# Designing a minibinder against a bacterial glycosyl transferase

The target is a bacterial glycosyl transferase, or possibly one domain of it: MHKDIDDTIRVYVGVDRSQLLAVPVLEYSIKRHTRAKVEVIPMLDLPVPVPKDPRNSQRTGFSFSRFCIPKLAGYKGKAIYMDADMLVFKDIEELWSLPFDGAKVIVQKEVKFAEHTTQKAGAPKKRKKQCAVMLLDCSRLNWDVEAIVQGLDDESYNYDQLMSELCILDESEVNYGVPFEWNSLEHYDKDTRLIHFTDVTTQPWTSCFNPNGELWFSEVRRMLKDKVLSKEDIKKDIELGYLRPSLMFDICNRNKLPKKFLPVVDKFNSARDKAKGYVAHREVQEAKRIRNKAIKAYEKKLQESQQRQVKSS

The starting design is a 70-residue minibinder: REEYRREMREIAQEFERLWYEYYGDDAEFDFDIEEFLDRGDFAFLILMDLVLNNPHGRYFDDFDDLFFFD

This is the structural model for those sequences.
């Protein structure tokens, strides 16, 4: 009899309703590549504080959920954070076993394009700390999400300082030990442990045009064959507008077509998706619009205040 | 609507070129996109059937999967 709780790898996944299908696909990919016991915990609908200033709203609807992990873990042991839009190809124990070397978190360093060729790596590649994959020593992190989000409202830091620089920790508390292969931004080769579909406009479930999309479709096909996922689950999310209408075609049929025809088939499916009114990440797009409007209003107010100070002088 | 129909015609022309390249100049390509512009999903199915040339008929396990019905 084994002590499963003490040996269990805990993976907390940042997710919202629009990416729910991505979670079981990620979980399946993690579990089939390891003999370790793994618990995958989607952080859906957590009571995360909402900043009073819309300029600081979560970019993806769940960004602040990672700050809840130490409390969710009882302030004990280790945990892994992952975004949902990933696929794992190697034993997650490699990631779990990374040494903290006195740090409280392990993250990936800033990605340099010259070192890692990615054609569609988006905003995450510009961050000093790549936090889409994190290891956390929950016993040494006394994070309180209420206090952390209050710091945005208090202007102790701004959104980028918090999310891109992880300003709530000193640099000595951060280890840059997550290698590129364990958060490969839109990149796949024989050494890839984890692909991260960072370009929200071309993720396999929202677009016909991801060059690595077949990796994701193949995983879903395997899940369907194993009966751990049903076509009805996928069709339901298509009906709700979370998945592109043509996704079922690619899952069920794309691997049967001659490769020479795939580019034109993808064009057909993309045109049909658009004609059906599909909009990728509709909720995220709306939140971005609201946030940008608030930013513009703030900039106008600041400019008017500066003009008033000049006149007073 | 007019931009969608133009796009579909262009895609069908590209399909025809690939058809002859893949199956040879003597392979018949018996498809007229103008007959199917108002039936978009059927045009796609017909083109896929022509491309696949499957001796067992259609590849598709569930006909509804091809139409993307909500």
């Amino acid at each position: 009899m084994h002590k499963d709780i003490d040996d269990t790898i805990r993976v907390y996944v940042g997710v919202d309703r629009s990416q729910l299908l991505a979670v079981p696909v990620l979980e399946y990919s993690i579990k089939r590549h390891t003999r370790a016991k793994v618990e995958v915990i989607p952080m859906l609908d957590l009571p995360v504080p909402v900043p009073k200033d819309p300029r600081n709203s979560q970019r993806t609807g769940f960004s602040f959920s990672r700050f809840c992990i130490p409390k969710l873990a009882g302030y004990k042991g280790k945990a892994i954070y992952m975004d949902a839009d990933m696929l794992v190809f190697k034993d997650i124990e490699e990631l779990w076993s990374l040494p903290f070397d006195g740090a409280k978190v392990i993250v990936q360093k800033e990605v340099k394009f010259a070192e890692h060729t990615t054609q569609k790596a988006g905003a995450p590649k510009k961050r000093k700390k790549q936090c889409a994959v994190m290891l956390l020593d929950c016993s040494r992190l006394n994070w309180d999400v209420e206090a952390i989000v209050q710091g945005l409202d208090d202007e102790s830091y701004n959104y980028d300082q918090l999310m891109s620089e992880l300003c709530i920790l000193d640099e000595s508390e951060v280890n840059y030990g997550v290698p590129f292969e364990w958060n490969s931004l839109e990149h796949y080769d024989k050494d890839t442990r984890l692909i991260h579909f960072t370009d929200v406009t071309t993720q396999p479930w929202t677009s016909c045009f991801n060059p690595n999309g077949e990796l994701w479709f193949s995983e879903v096909r395997r899940m369907l064959k194993d009966k751990v996922l049903s076509k009805e689950d996928i069709k339901k999310d298509i009906e709700l507008g979370y998945l592109r209408p043509s996704l079922m075609f690619d899952i069920c049929n794309r691997n049967k077509l001659p490769k020479k025809f795939l580019p034109v088939v993808d064009k057909f499916n993309s045109a049909r998706d658009k004609a059906k009114g599909y909009v990728a990440h509709r909720e995220v797009q709306e939140a971005k619009r609201i946030r940008n409007k608030a930013i513009k209003a703030y900039e106008k107010k600041l400019q008017e205040s500066q003009q008033r100070q000049v006149k007073s002088s | 609507r007019e931009e969608y129909r133009r796009e579909m015609r262009e895609i069908a022309q590209e399909f025809e070129r690939l058809w002859y390249e893949y199956y040879g100049d003597d392979a018949e390509f018996d498809f007229d996109i103008e007959e199917f512009l108002d039936r978009g999903d059927f045009a796609f199915l017909i083109l896929m059937d022509l491309v696949l040339n499957n001796p067992h008929g259609r590849y598709f396990d569930d006909f509804d999967d091809l139409f993307f019905f909500d």

All structures and binding effects described here come from computation rather than measurement.

## Helix 1 and the C-terminal region

What happens when the binder takes F15->H, D41->E, F60->T and F68->N together? Predicted affinity is lower. The mutations fall in helix 1, helix 2, helix 3 and the tail, respectively, and three replace phenylalanine with something more polar. Neither this variant nor the start can be placed reliably on the target, so contacts offer no explanation. The start remains the working design.

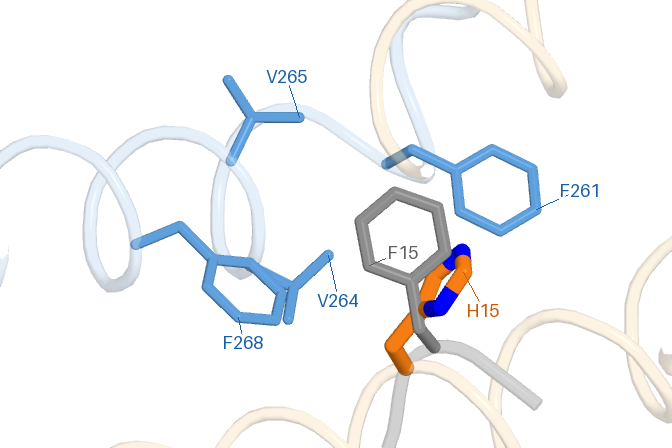
F15->H near target F261, V264, V265 and F268, with the old side chain gray, the new one orange and target residues blue. These views use one predicted model apiece and draw its polar contacts as dashes; the text follows the consensus of the predictions, so the two can differ.

How does E14->R, a charge reversal on helix 1, fare alone? It underperforms in silico and is dropped. The binding position is still uncertain, so the loss cannot be traced to any target residue.

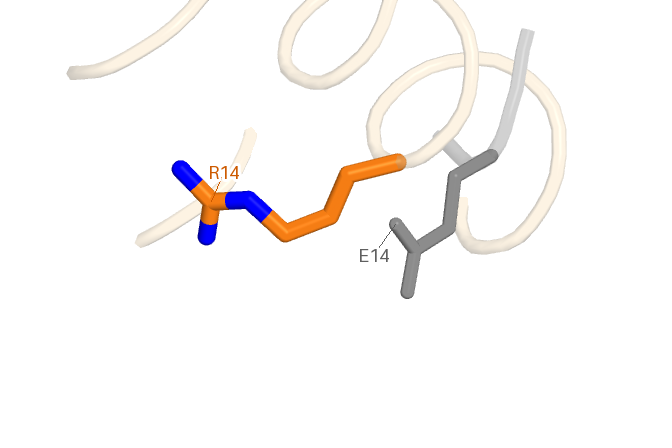
E14->R, with the old binder laid onto the new pose and no target residue near enough to draw.

What about I11->V and F15->A in helix 1, V51->A in helix 2 and F67->T in the tail? The set lowers predicted affinity and is not kept. Each mutation trims a hydrophobic side chain, which may leave less surface to bury, but there is no dependable pose to check this against.

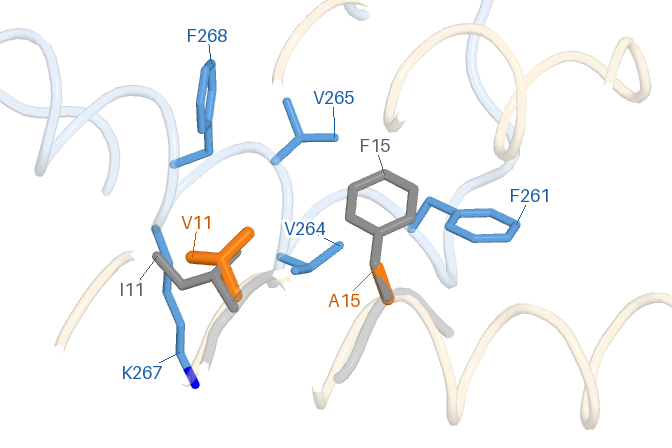
I11->V and F15->A near target F261, V264, V265, K267 and F268.

Does F68->N matter by itself? Predicted affinity is about the same, and the working design stays as it is. The binder still has no settled position. This suggests that the first trial's loss involved its other mutations.

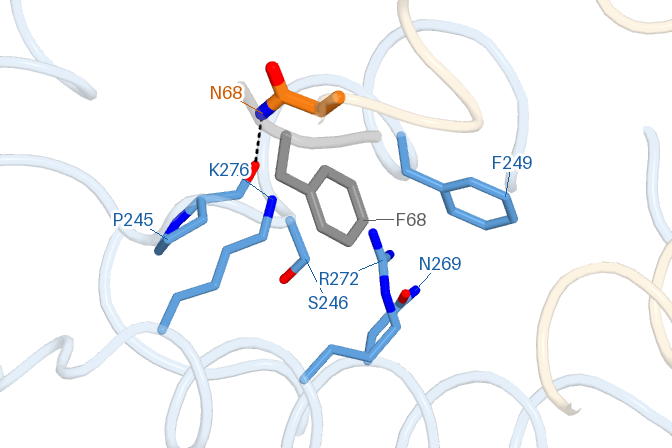
F68->N near target P245, S246, F249, N269, R272 and K276.

## Helix 2 and the surrounding positions

What follows from F44->L in helix 2 with L66->Q in helix 3? The pair outperforms the start in silico and becomes the working design. A credible pose now appears, with binder L44 against target F249, F268 and N269, where its hydrophobic side chain suits the aromatic rings. Binder Q66 makes no lasting contact. That makes position 44 the more obvious contributor, though this trial cannot separate the two.

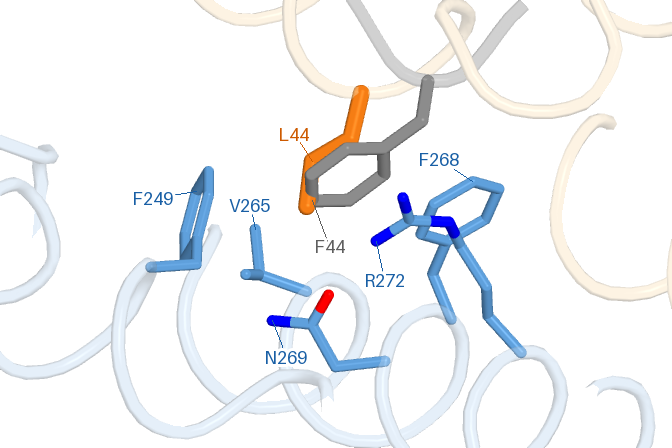
F44->L among target F249, V265, F268, N269 and R272.

And if helix 2 takes G40->P? Predicted affinity is much higher, and the proline is carried forward. The glycine had no stable contact, whereas P40 rests against target R272. Elsewhere, binder E7 gains a salt bridge to target K274, and binder D62 meets target K256 through packing and a backbone hydrogen bond, while binder F36 leaves target F268. Proline restricts the backbone and often suits the beginning of a helix, so it may help by steadying helix 2.

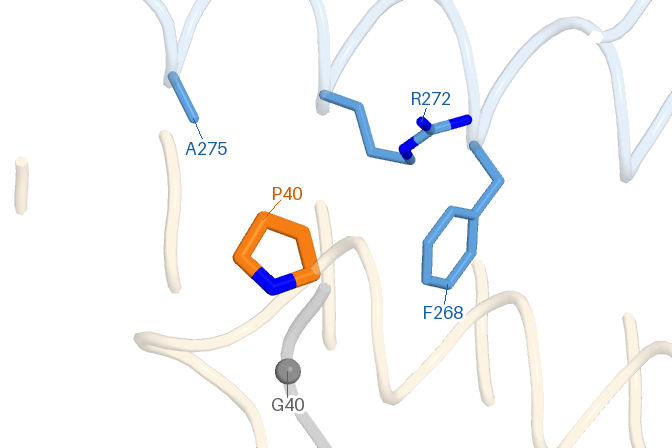
G40->P beside target F268, R272 and A275.

How does the binder respond to L52->F in helix 2 and F69->D in the tail? It underperforms by a wide margin in silico, and the pair is discarded. L52 only grazed target K256 and L257, while F52 presses against both, and binder D62 loses its packing with K256. Position 69 has no steady contact in either form. The larger ring may crowd this edge of the site, although its effect is not isolated. Closer contact evidently does not guarantee a better prediction.

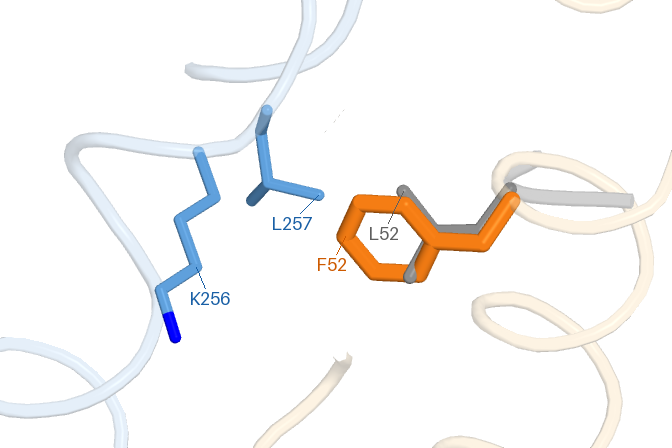
L52->F beside target K256 and L257.

What do L18->H in helix 1, D64->N in helix 3, and F67->M and F68->L in the tail do together? Predicted affinity is far lower, so none is kept. Binder H18 retains the leucine's contacts with target F261 and V264 but loses K260. Binder D64 had a salt bridge to target K231, packing with C252 and a backbone hydrogen bond to N253, all absent with the neutral asparagine.

Binder F67 had lain against target K231, K235 and M248, and binder F68 against target F249; neither replacement holds on. Binder F63 also leaves target N253. The C-terminal region's loosened grip plausibly outweighs a new contact between binder E14 and target K267.

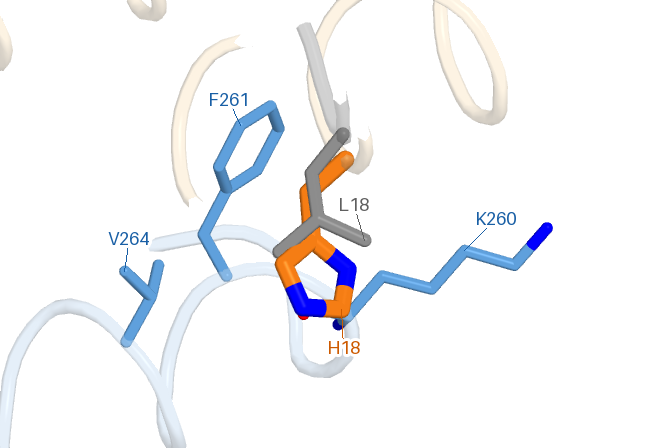
L18->H beside target K260, F261 and V264.

What is the effect of P40->L with F63->L in helix 3? The variant underperforms sharply in silico and is set aside. In the working design, P40 touches target R272 and F63 sits against target F249 and N253. With the leucines, no reliable pose remains. Losing the proline's rigidity, the aromatic ring or both could be responsible.

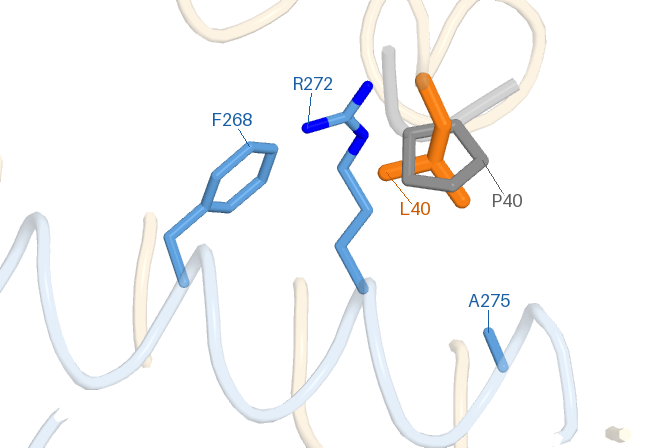
P40->L near target F268, R272 and A275.

## Helices 1 and 2 and the loop between them

Where do E7->A, M8->Q, L44->Q and F68->H leave the binder? Its predicted affinity is much lower, and the working design stands. Before the mutations, binder E7 paired with target K274, M8 touched F268, L44 lay among F249, F268 and R272, and F68 touched F249. Afterward, the binder cannot be placed with confidence. Polar side chains are probably poor partners for the target's phenylalanines, but the removed salt bridge may also count.

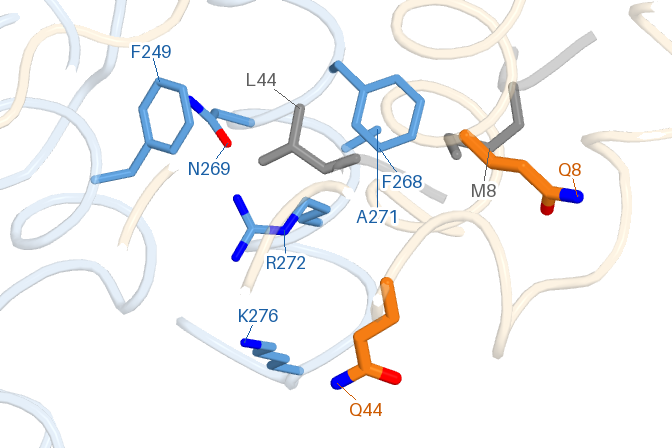
L44->Q and M8->Q near target F249, F268, N269, A271, R272 and K276, with the variant laid onto the earlier design's pose.

How does I11->F in helix 1 compare? It underperforms in silico and is not adopted. The isoleucine touched target K267 and F268, while the ring reaches V264, V265 and F268. Binder F15 shifts from target V264 to V265, and binder F67 and F68 gain contacts with target C252 and R272, respectively. However, the salt bridges from binder E7 to target K274 and binder E14 to target K267 disappear. In these surroundings, the new packing seems not to repay the disturbance.

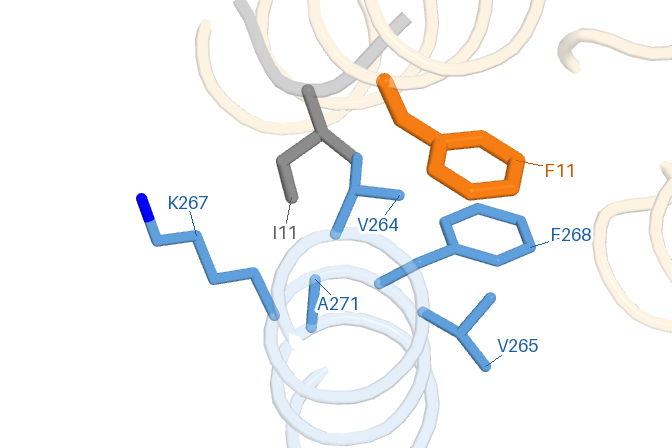
I11->F among target V264, V265, K267, F268 and A271.

What comes of I33->M, in the loop before helix 2? Predicted affinity falls steeply, so isoleucine stays. I33 only brushed target F268, and M33 has no persistent contact. Binder E7 gains target A271 and binder F36 regains F268, but binder P40 leaves target R272, and binder D41 loses its salt bridges to R272 and K276. The branched isoleucine may support the loop in a shape that positions helix 2.

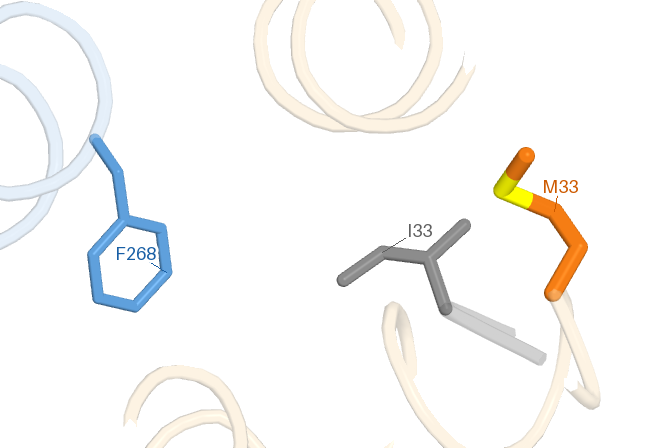
I33->M near target F268.

What if I11->F comes with F15->I, Y22->E and L44->F? This combination outperforms the working design in silico and replaces it. Binder F11 again trades target K267 for V264 and V265 while keeping F268, and I15 preserves the contacts with target F261 and V264. Binder Y22 lay against target P258 and F261; E22 touches F261 and K260, forming a salt bridge with the lysine. Binder F44 adds target V265 and N269 to the leucine's F249, F268 and R272.

Binder Y4 also gains target F268 and R272, and binder V51 gains target L257. The E7 and E14 salt bridges are lost, as is P40's contact with R272. Since I11->F alone lowered predicted affinity, context matters: the smaller I15 may make room for the ring, or the other mutations may compensate. Phenylalanine at 44, present in the start, also proves workable here.

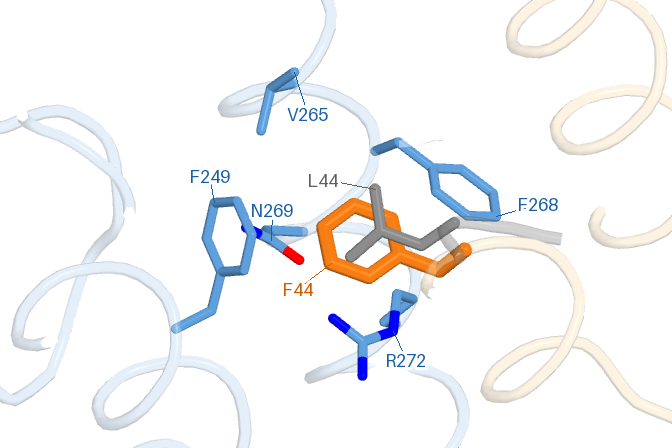
L44->F among target F249, V265, F268, N269 and R272.

What results from E7->K and W19->F in helix 1, together with Q66->L and F69->D? Predicted affinity is higher, and all are kept. Binder E7 had skimmed target F268 and A271, and binder Q66 had skimmed K231 and K235; their replacements make no steady contact. Position 19 only grazes target F261 either way, and position 69 stays unengaged.

The pose shifts, with binder F11 gaining target K267 and A271 but leaving V265, and binder Y4 leaving F268 and R272. The mutated residues' own contacts do not explain the gain. Tolerance of F69->D here does hint that L52->F drove that earlier pair's loss.

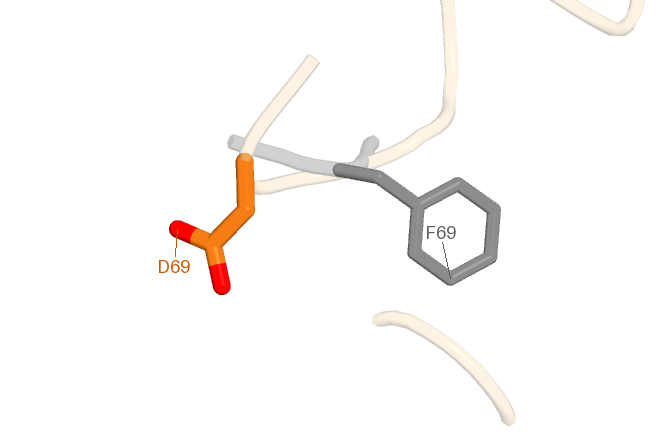
F69->D, with the old binder laid onto the new pose and no target residue near enough to draw.

## The whole interface

This is the best design overall, with a confidently modelled interface and far higher predicted affinity than the start: REEYRRKMREFAQEIERLFYEEYGDDAEFDFDIEEFLDRPDFAFLILMDLVLNNPHGRYFDDFDDLFFDD

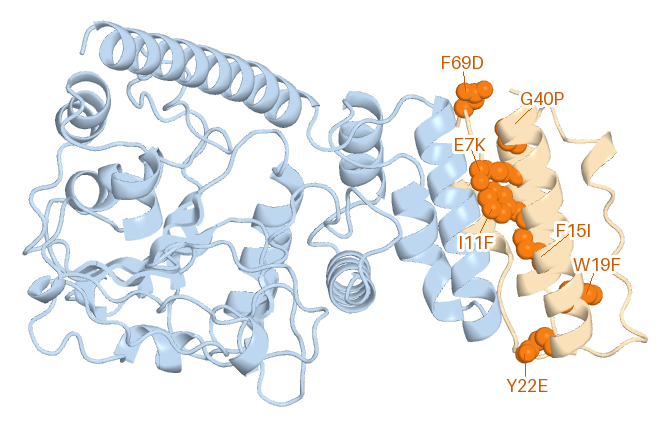
The final complex, with the target pale blue, the binder pale orange and side chains that differ from the start as orange spheres.

The predictions favor hydrophobic side chains along the target's F261, V264, V265 and F268. Binder helix 1 supplies M8, F11, I15 and L18, with Y4 against target A271 and A275. From helix 2, F44 sits among target F249, V265, F268, N269 and R272, followed by M48, V51 and L52, which between them reach F249, K256, L257, F261 and V265. Acidic residues suit the basic rim: binder E21 and E22 pair with target K260, and binder D41 with R272 and K276.

The predictions also favor proline at binder position 40 and isoleucine at 33, probably for structural support. They disfavor I11->F without accompanying changes and, less certainly, extra bulk at 52, polar residues at 8 and 44, or stripping several C-terminal contacts at once.